Scientist: The target is a DUF6993 domain-containing protein from Arthrobacter: MAARVKTSLTALGNTTKSPNRGQMMQAMLSAGAVKNTVEVSIDKTPTGLAVDAIQSAARVAKECVIGQVRDGKAAVTVLPVLATDLCFVGDQH

The starting antibody Fv, numbered sequentially along each chain, is: VH: EVKLQESGGGLVQPGGSLKLSCATSGFTFSESFFYWVRQTPEKRLEWVAYILPDSSFIYYPDTVKGRFTISRDNAKNTLYLQMSRLKSEDTAMYYCAREDEFTPYDYWGQGTTVTVSS VL: DIVLTQSPSSLSASLGDTITITCHASQNISFYLSWYQQKPGNIPKLLIYKAKTLQTGVPSRFSGSGSGTGFTLTISSLQPEDIATYYCQQDGTYPYTFGGGTKLEIK

The two are predicted to dock like this:
């Protein structure tokens, strides 16, 4: 999963420096993530400013494959699920 | 205002082929996720195909893989299911269904019936 | 594939009753379970997703619980319009799979 996510987000970063939430969702799904296991982080700070990089996660068993694209560069890491059994804290609309 | 309407069902012999269509209106088709779901005469529900907005990922369960092909024409706002090498167990009501990126939606067509019998 | 087993397969109850329907998954699916209602002659309608979240417009007398392998749909204060077949569906692992259904009749 993580390698496919890295490939998909790298391809996305080659065309888009700061992908939006929909682009991040579609990139995760193109990597083969199961749609309802994907979480995408918020796109604005509490003060209404756009965030630098939106993160996306796919849950695989008890792990989260977390990716971001910042300035067109993809990064992927694998972390355990939170105590909430989710990948991100708070409301992930 | 969201509308999905299946067509192309009918009676076919085992080994035959059919192509189902799902005409849509009332939403942005090119941004939508689509499924084909079937309901057998025994009322069992079965997921049979899934396609992304740009067709970059497609999934089939093993029961239909290699026999069914989902496709979409974003210019015509139409979803398709090409069925080949049909078997009696493929007899069902076939629904197209639409889903949003971030929320589950319950938008189903009314269905089209496929009957496979000798 | 993940097999969902619903119990009971059919159920008869009186108006105003509270009933429960169970869904058991053959593997851990966390909270990735939905409940659908199909009234006679109609298409399926989503009631609950992510085990516990009511879909917009669904009456609060419907509730869901569970995680992992065991899930429950509860319908309180049964109404005549609740005559239907109820299905669970898992959406945490491809392919998505459905339970066999529970037919609810009201006396």
């Amino acid at each position: 999963m993580a390698a496919r996510v890295k490939t998909s987000l790298t391809a996305l970063g080659n065309t888009t420096k700061s992908p939006n939430r929909g682009q991040m969702m579609q990139a995760m799904l193109s990597a083969g993530a199961v749609k309802n296991t994907v979480e995408v982080s918020i796109d604005k700070t509490p003060t209404g400013l756009a965030v630098d990089a939106i993160q996306s996660a796919a849950r695989v068993a008890k792990e989260c494959v977390i990716g971001q694209v910042r300035d067109g560069k993809a990064a992927v890491t694998v972390l355990p699920v939170l105590a909430t059994d989710l990948c991100f804290v708070g409301d992930q609309h | 205002e969201v509308k999905l309407q299946e067509s192309g069902g009918g009676l076919v012999q085992p080994g035959g082929s059919l192509k189902l269509s799902c005409a849509t209106s009332g939403f942005t088709f090119s941004e939508s996720f689509f499924y084909w779901v079937r309901q057998t005469p025994e009322k069992r529900l079965e997921w049979v195909a899934y396609i992304l907005p740009d067709s970059s990922f497609i999934y089939y369960p093993d029961t239909v893989k290699g026999r069914f092909t989902i496709s979409r024409d974003n210019a015509k706002n139409t979803l398709y299911l090409q069925m080949s090498r049909l078997k009696s167990e493929d007899t069902a009501m076939y629904y197209c269904a639409r889903e949003d990126e971030f929320t589950p939606y319950d938008y189903w067509g009314q269905g089209t019936t496929v009957t496979v019998s000798s | 594939d993940i097999v969902l087993t619903q119990s009971p397969s059919s159920l008869s109850a009186s108006l105003g009753d509270t009933i429960t329907i169970t869904c058991h998954a053959s593997q851990n699916i966390s909270f990735y379970l939905s409940w659908y209602q199909q009234k006679p002659g109609n298409i399926p309608k989503l009631l609950i997703y992510k085990a516990k979240t009511l879909q917009t417009g669904v009456p609060s007398r419907f509730s869901g619980s569970g995680s992992g392998t065991g899930f429950t749909l509860t319908i309180s204060s049964l109404q005549p319009e609740d005559i239907a077949t109820y299905y669970c569906q898992q959406d945490g692992t491809y392919p998505y799979t459905f339970g066999g259904g529970t037919k609810l009749e009201i006396k």

Colleague: All structures and effects on binding here are a model's predictions, plausible but not measured.

Scientist: Is heavy L52->W + light G92->F likely to hurt the interaction?

Colleague: Yes, it is predicted to hurt. Heavy L52 rests against target L29, while light G92 only grazes target V34 and T37. Both swaps add bulk, but the variant cannot be placed reliably, so its contacts offer no explanation. The starting design remains the parent.

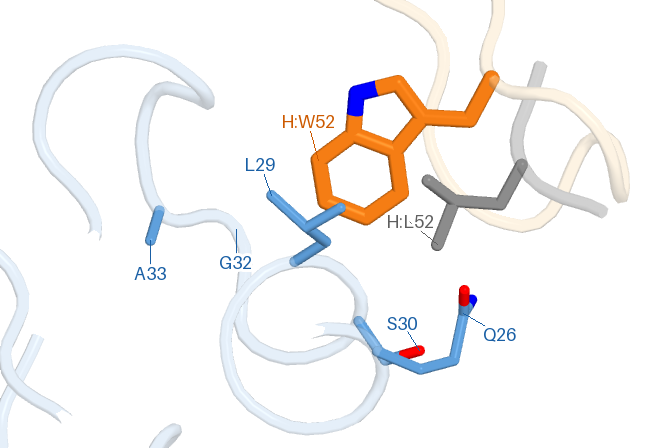
Heavy L52->W near target Q26, L29 and S30, with the old side chain gray, the new one orange and target residues blue. In every panel, a dashed line is a polar contact in that particular model; the text follows the consensus of the predictions, so the two can differ.

Scientist: Can heavy F33->S + heavy Y50->R + light Y94->P be expected to out-bind the parent?

Colleague: No, it is predicted to fall short. Heavy F33 packs against target L29 and K35, which heavy Y50 brushes. Light Y94 covers target V34 and hydrogen-bonds to the target K35 backbone. Losing three aromatic rings may strip away that support, though no dependable structure emerges.

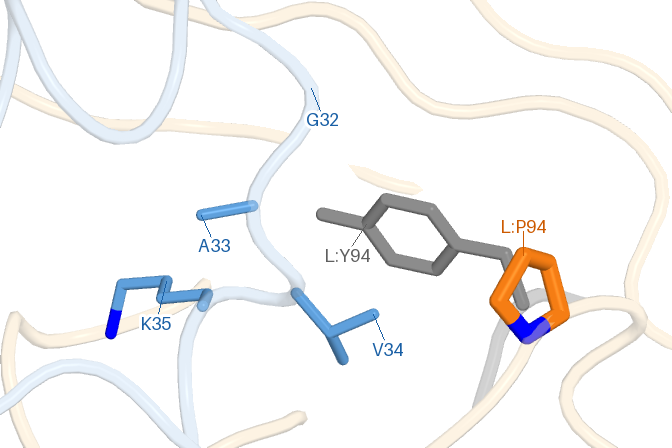
Light Y94->P, overlaid on the parent's pose, near target V34 and K35.

Scientist: Should we expect heavy F33->L + heavy P104->D + light D91->L to bind worse than the parent?

Colleague: No, predicted binding is better, and this becomes the parent. Light L91 keeps the packing against target N36, now with a backbone hydrogen bond, perhaps sparing the cost of burying a charge. Heavy D104 just reaches target N36 and H93, where proline made no lasting contact. Heavy L33 loses the ring's packing and only skims target L29. No single swap can take the credit.

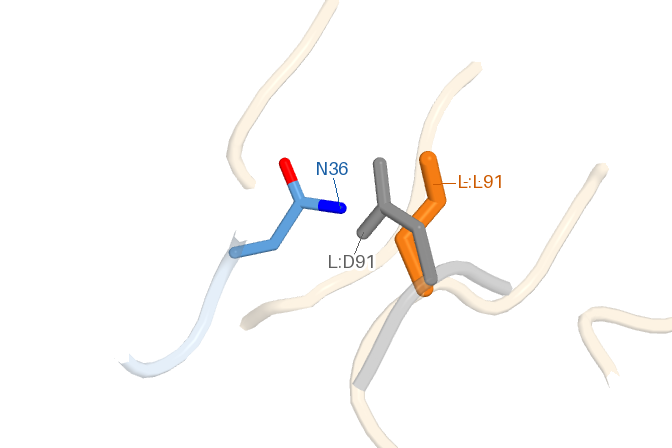
Light D91->L beside target N36.

Scientist: Does heavy L33->T + light F31->W + light Y94->V improve or worsen predicted binding?

Colleague: It worsens it in the model. Heavy L33 has little contact to lose, but light F31 leans on target L86, and light Y94 holds target V34 and the K35 backbone. Valine lacks tyrosine's reach and hydroxyl, a possible cause, although the variant's placement is uncertain.

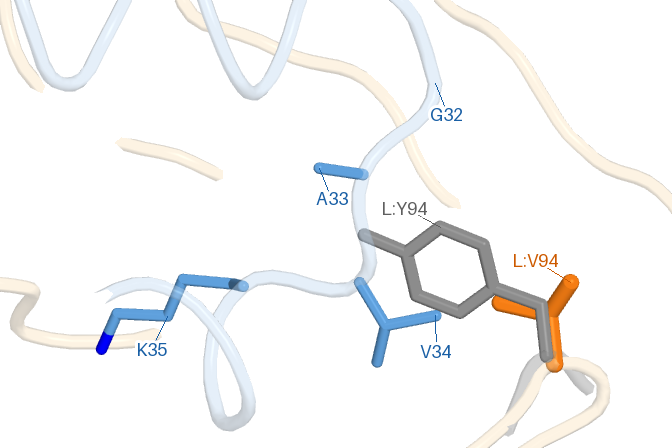
Light Y94->V, overlaid on the parent's pose, near target V34 and K35.

Scientist: Is heavy Y50->Q + light S30->L + light T93->Y likely to hurt?

Colleague: Yes, the predicted loss is large. Light S30 hydrogen-bonds to target R59 and D85, which a leucine side chain cannot do. Heavy Y50 and light T93 only brush target K35 and V34, respectively. Without a trustworthy structure, the cause stays open.

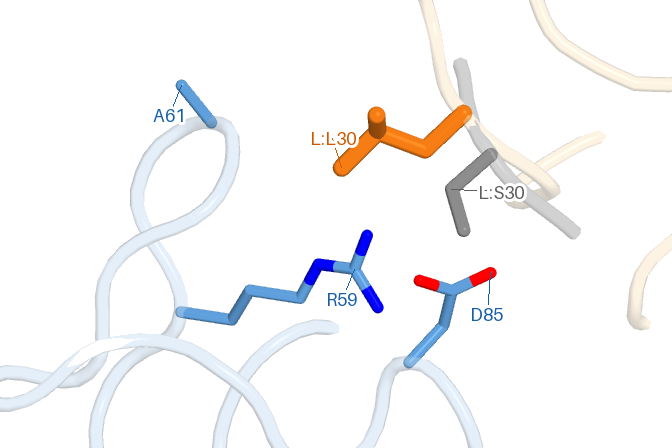
Light S30->L near target R59, A61 and D85.

Scientist: Can heavy D100->E + heavy E101->L out-bind the parent in the model?

Colleague: Yes, by a wide predicted margin, so it becomes the parent. Heavy E100 retains the backbone hydrogen bond to target K35, and heavy L101 packs against target M25 as glutamate did. Leucine plausibly suits that greasy methionine better than a charged group does. Heavy D104 also gains a hydrogen bond to target H93.

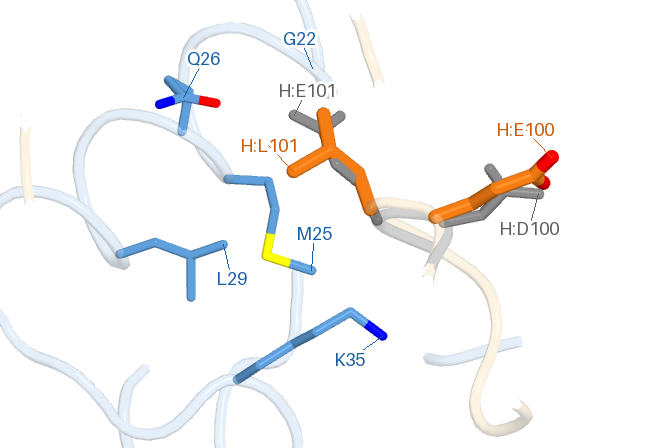
Heavy D100->E + heavy E101->L near target M25, L29 and K35.

Scientist: Is light S30->I + light F31->W expected to bind worse?

Colleague: No, the prediction is about the same, and the parent stays. Light I30 trades hydrogen bonds to target R59 and D85 for packing against R59, while light W31 covers target D85 as well as L86. At target N36, light Y32 gains a bond to the backbone, but light L91 loses its packing and light Y96 its bond. These changes may cancel.

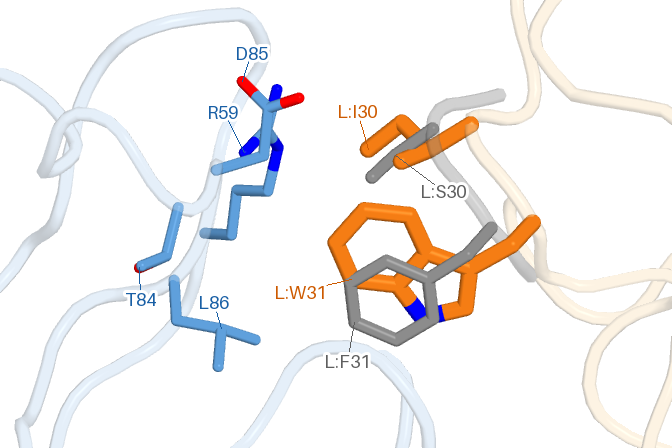
Light S30->I + light F31->W near target R59, D85 and L86.

Scientist: Does heavy L33->I + heavy D54->S + light G92->Q help or harm?

Colleague: It greatly harms predicted binding. Heavy D54 hydrogen-bonds to target Q26, which serine scarcely reaches. Heavy L33 packs against target K35 in this parent, whereas isoleucine only grazes it. Light Q92 adds just a faint touch on target R59. The loosened contacts seem to outweigh gains elsewhere, such as heavy E99 meeting target K35.

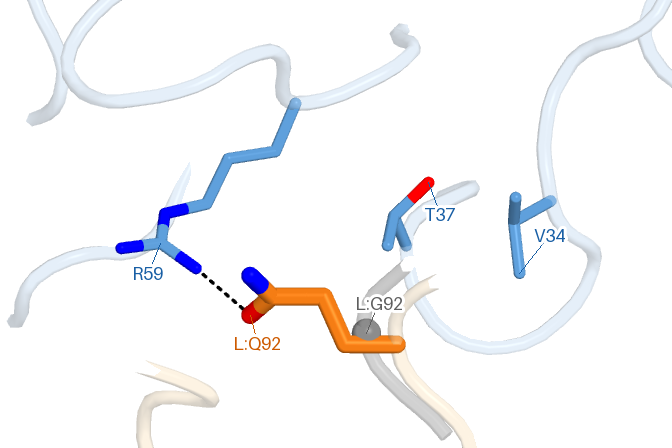
Light G92->Q near target V34, T37 and R59.

Scientist: Is heavy L101->E + heavy D104->P + light L91->D likely to hurt the interaction?

Colleague: Yes, severely, according to the prediction. All three restore starting residues. Heavy E101 hardly touches target M25, where leucine packed, and heavy P104 gives up the bond to target H93. Heavy D54 also lets go of target Q26. Light D91 gains a hydrogen bond to target N36, apparently too little compensation.

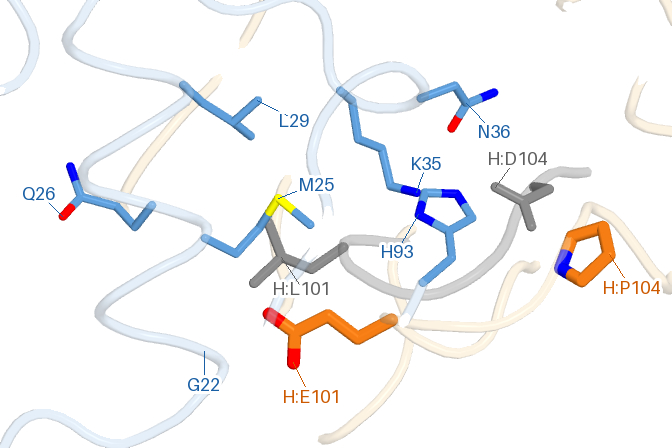
Heavy L101->E + heavy D104->P near target M25, N36 and H93.

Scientist: Can heavy F102->K + light S30->L + light G92->T beat the parent?

Colleague: No, its computed binding falls short. Heavy F102 nestles against target R21, G22, M25 and V40. Lysine finds no stable contact, perhaps because its charge suits neither the arginine nor the hydrophobic surface. Light L30 loses serine's bonds to target R59 and D85, and light T92 stays as peripheral as glycine. Heavy L101 also leaves target M25, while heavy D104 trades target H93 for a salt bridge with K35.

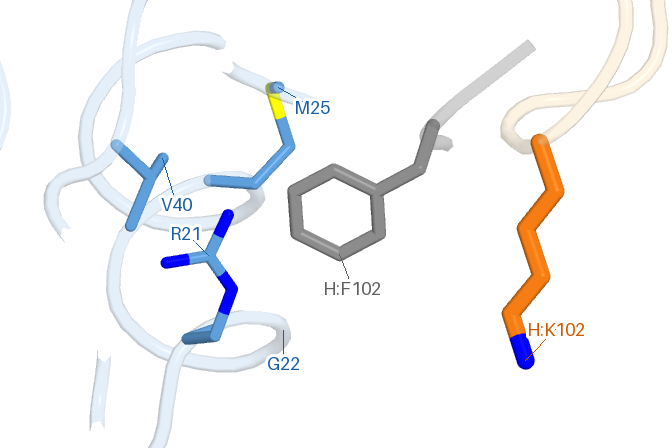
Heavy F102->K near target R21, G22, M25 and V40.

Scientist: Should we expect heavy L101->F + light G92->F + light Y96->T to bind worse?

Colleague: No, it is predicted to bind better and becomes the parent. Where leucine met only target M25, heavy F101 spreads along the target helix over G22, M25, Q26 and L29. Light F92 reaches target R59 and A61, beyond glycine's range. The added ring surface probably outweighs light T96 losing tyrosine's contacts with target V34 and N36, and light S30 losing its bond to target R59. Heavy S56 also gains a bond to target Q26.

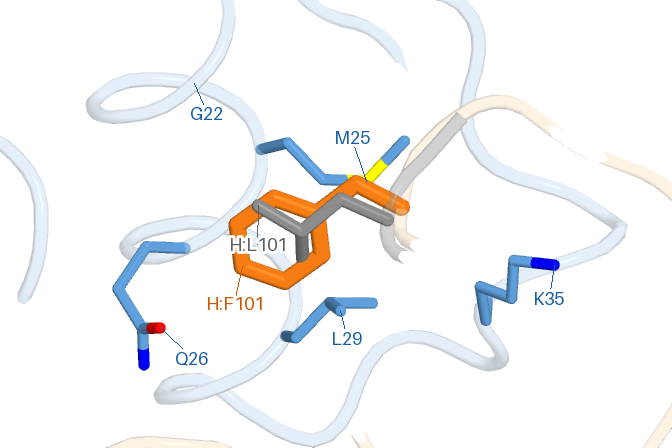
Heavy L101->F near target G22, M25, Q26 and L29.

Scientist: Does heavy F101->W + light T93->L + light Y94->H improve or worsen things?

Colleague: It worsens modelled binding. Heavy W101 stays on the helix but loses target G22, so the larger ring may fit less well. Light H94 keeps target V34 but drops tyrosine's bond, which in this parent goes to the target A33 backbone. Light L93, like threonine, merely skims target V34.

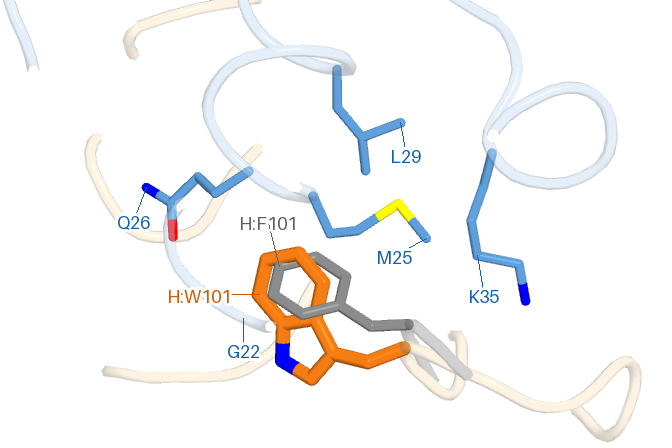
Heavy F101->W near target G22, M25, Q26 and L29.

Scientist: Is heavy F101->L + light L91->D + light F92->G likely to hurt?

Colleague: Yes, a large drop is predicted. Heavy L101 retreats to target M25 alone, and light G92 abandons the packing against target R59 and A61. Light D91 adds hydrogen bonds to target N36, but these seem a poor exchange for two rings.

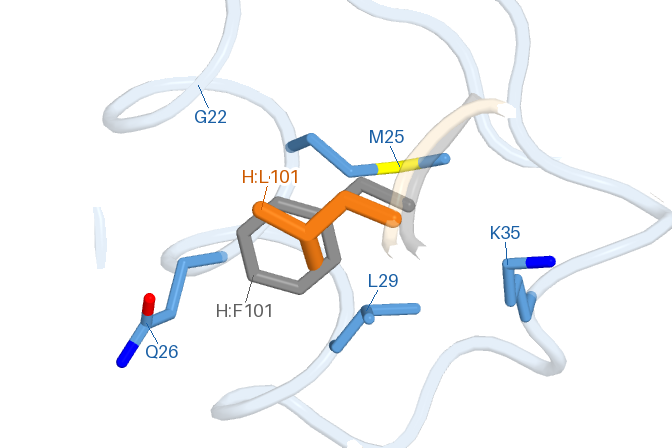
Heavy F101->L near target G22, M25, Q26 and L29.

Scientist: Can heavy E99->S + heavy F101->L + light L91->D outdo the parent?

Colleague: No, predicted binding falls far short. Heavy S99 hydrogen-bonds to target K35, which glutamate only brushed, and light D91 bonds to target N36. Yet heavy L101 again covers only target M25. Even with light F92 retained, extra polar bonds do not appear to replace hydrophobic packing.

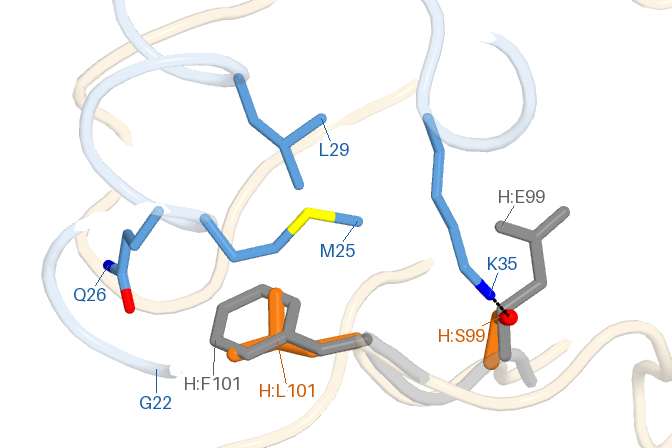
Heavy E99->S + heavy F101->L near target M25, L29 and K35.

Scientist: Is heavy L52->Y + heavy F101->W + heavy T103->W expected to bind worse?

Colleague: Yes, far worse in the prediction. Heavy L52 and F101 both lie against target L29, and heavy T103 makes a backbone hydrogen bond to target K35. Enlarging all three could crowd the interface, but there is no reliable structure to confirm that.

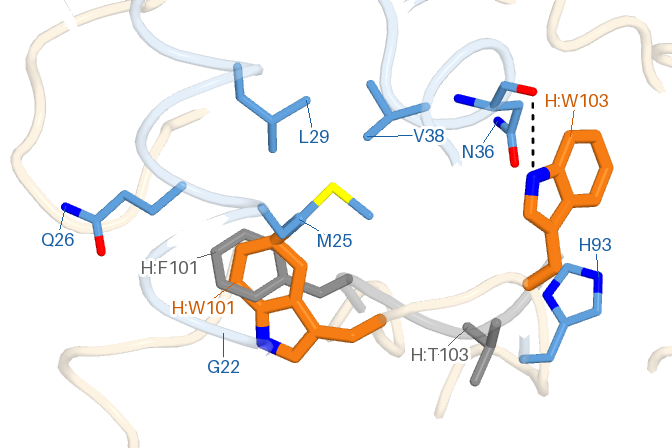
Heavy F101->W + heavy T103->W near target M25, L29, N36 and H93.

Scientist: Does heavy F57->A + light Y94->W improve or worsen predicted binding?

Colleague: Neither; it is modelled as neutral, so the parent stays. Heavy A57 keeps target S30 but loses G32. Light W94 still covers target V34, and its bond shifts from the target A33 backbone to that of G32. Heavy Y59 gains bonds to the target backbone at L29, S30 and G32, possibly offsetting the missing ring.

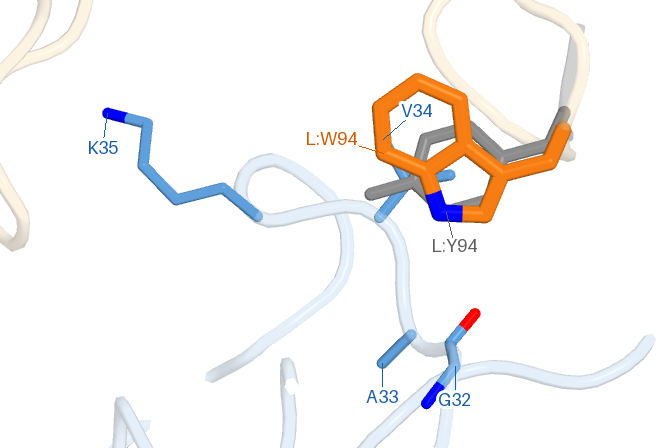
Light Y94->W near target G32, A33 and V34.

Scientist: Which design comes out best overall?

Colleague: The current parent, predicted to bind far better than the start. It carries heavy F33->L + D100->E + E101->F + P104->D and light D91->L + G92->F + Y96->T: VH: EVKLQESGGGLVQPGGSLKLSCATSGFTFSESLFYWVRQTPEKRLEWVAYILPDSSFIYYPDTVKGRFTISRDNAKNTLYLQMSRLKSEDTAMYYCAREEFFTDYDYWGQGTTVTVSS VL: DIVLTQSPSSLSASLGDTITITCHASQNISFYLSWYQQKPGNIPKLLIYKAKTLQTGVPSRFSGSGSGTGFTLTISSLQPEDIATYYCQQLFTYPTTFGGGTKLEIK

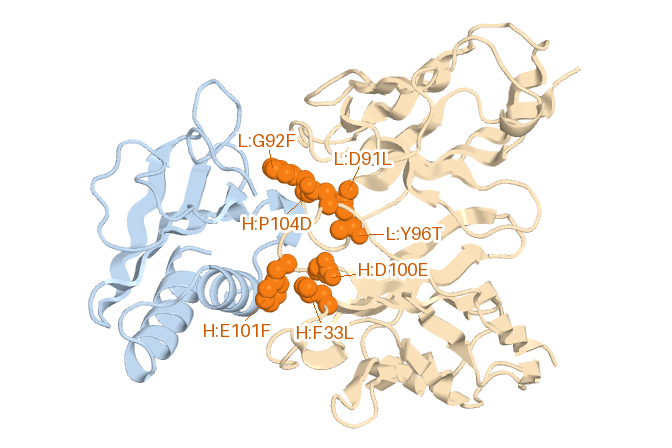
The final complex, with the target pale blue, the binder pale orange and side chains that differ from the start as orange spheres.

Scientist: What does this target want from a binder?

Colleague: The swaps come in groups, so individual preferences are inferences. The predictions favor phenylalanines at heavy 101 and 102, covering the target helix around M25, with heavy L52 against target L29. Heavy 100 and 103 hold target K35 through backbone bonds, while the small polar heavy D54 and S56 engage target Q26.

On the light chain, they favor leucine at 91 against target N36, phenylalanine at 92 against target R59 and A61, and an aromatic at 31 against target L86. Light 94 suits tyrosine or tryptophan, which cover target V34 while bonding to nearby backbone.

They argue against charge at heavy 101 or 102, aspartate at light 91, tryptophan at heavy 101, large rings at heavy 52, and giving up broad packing for an extra hydrogen bond.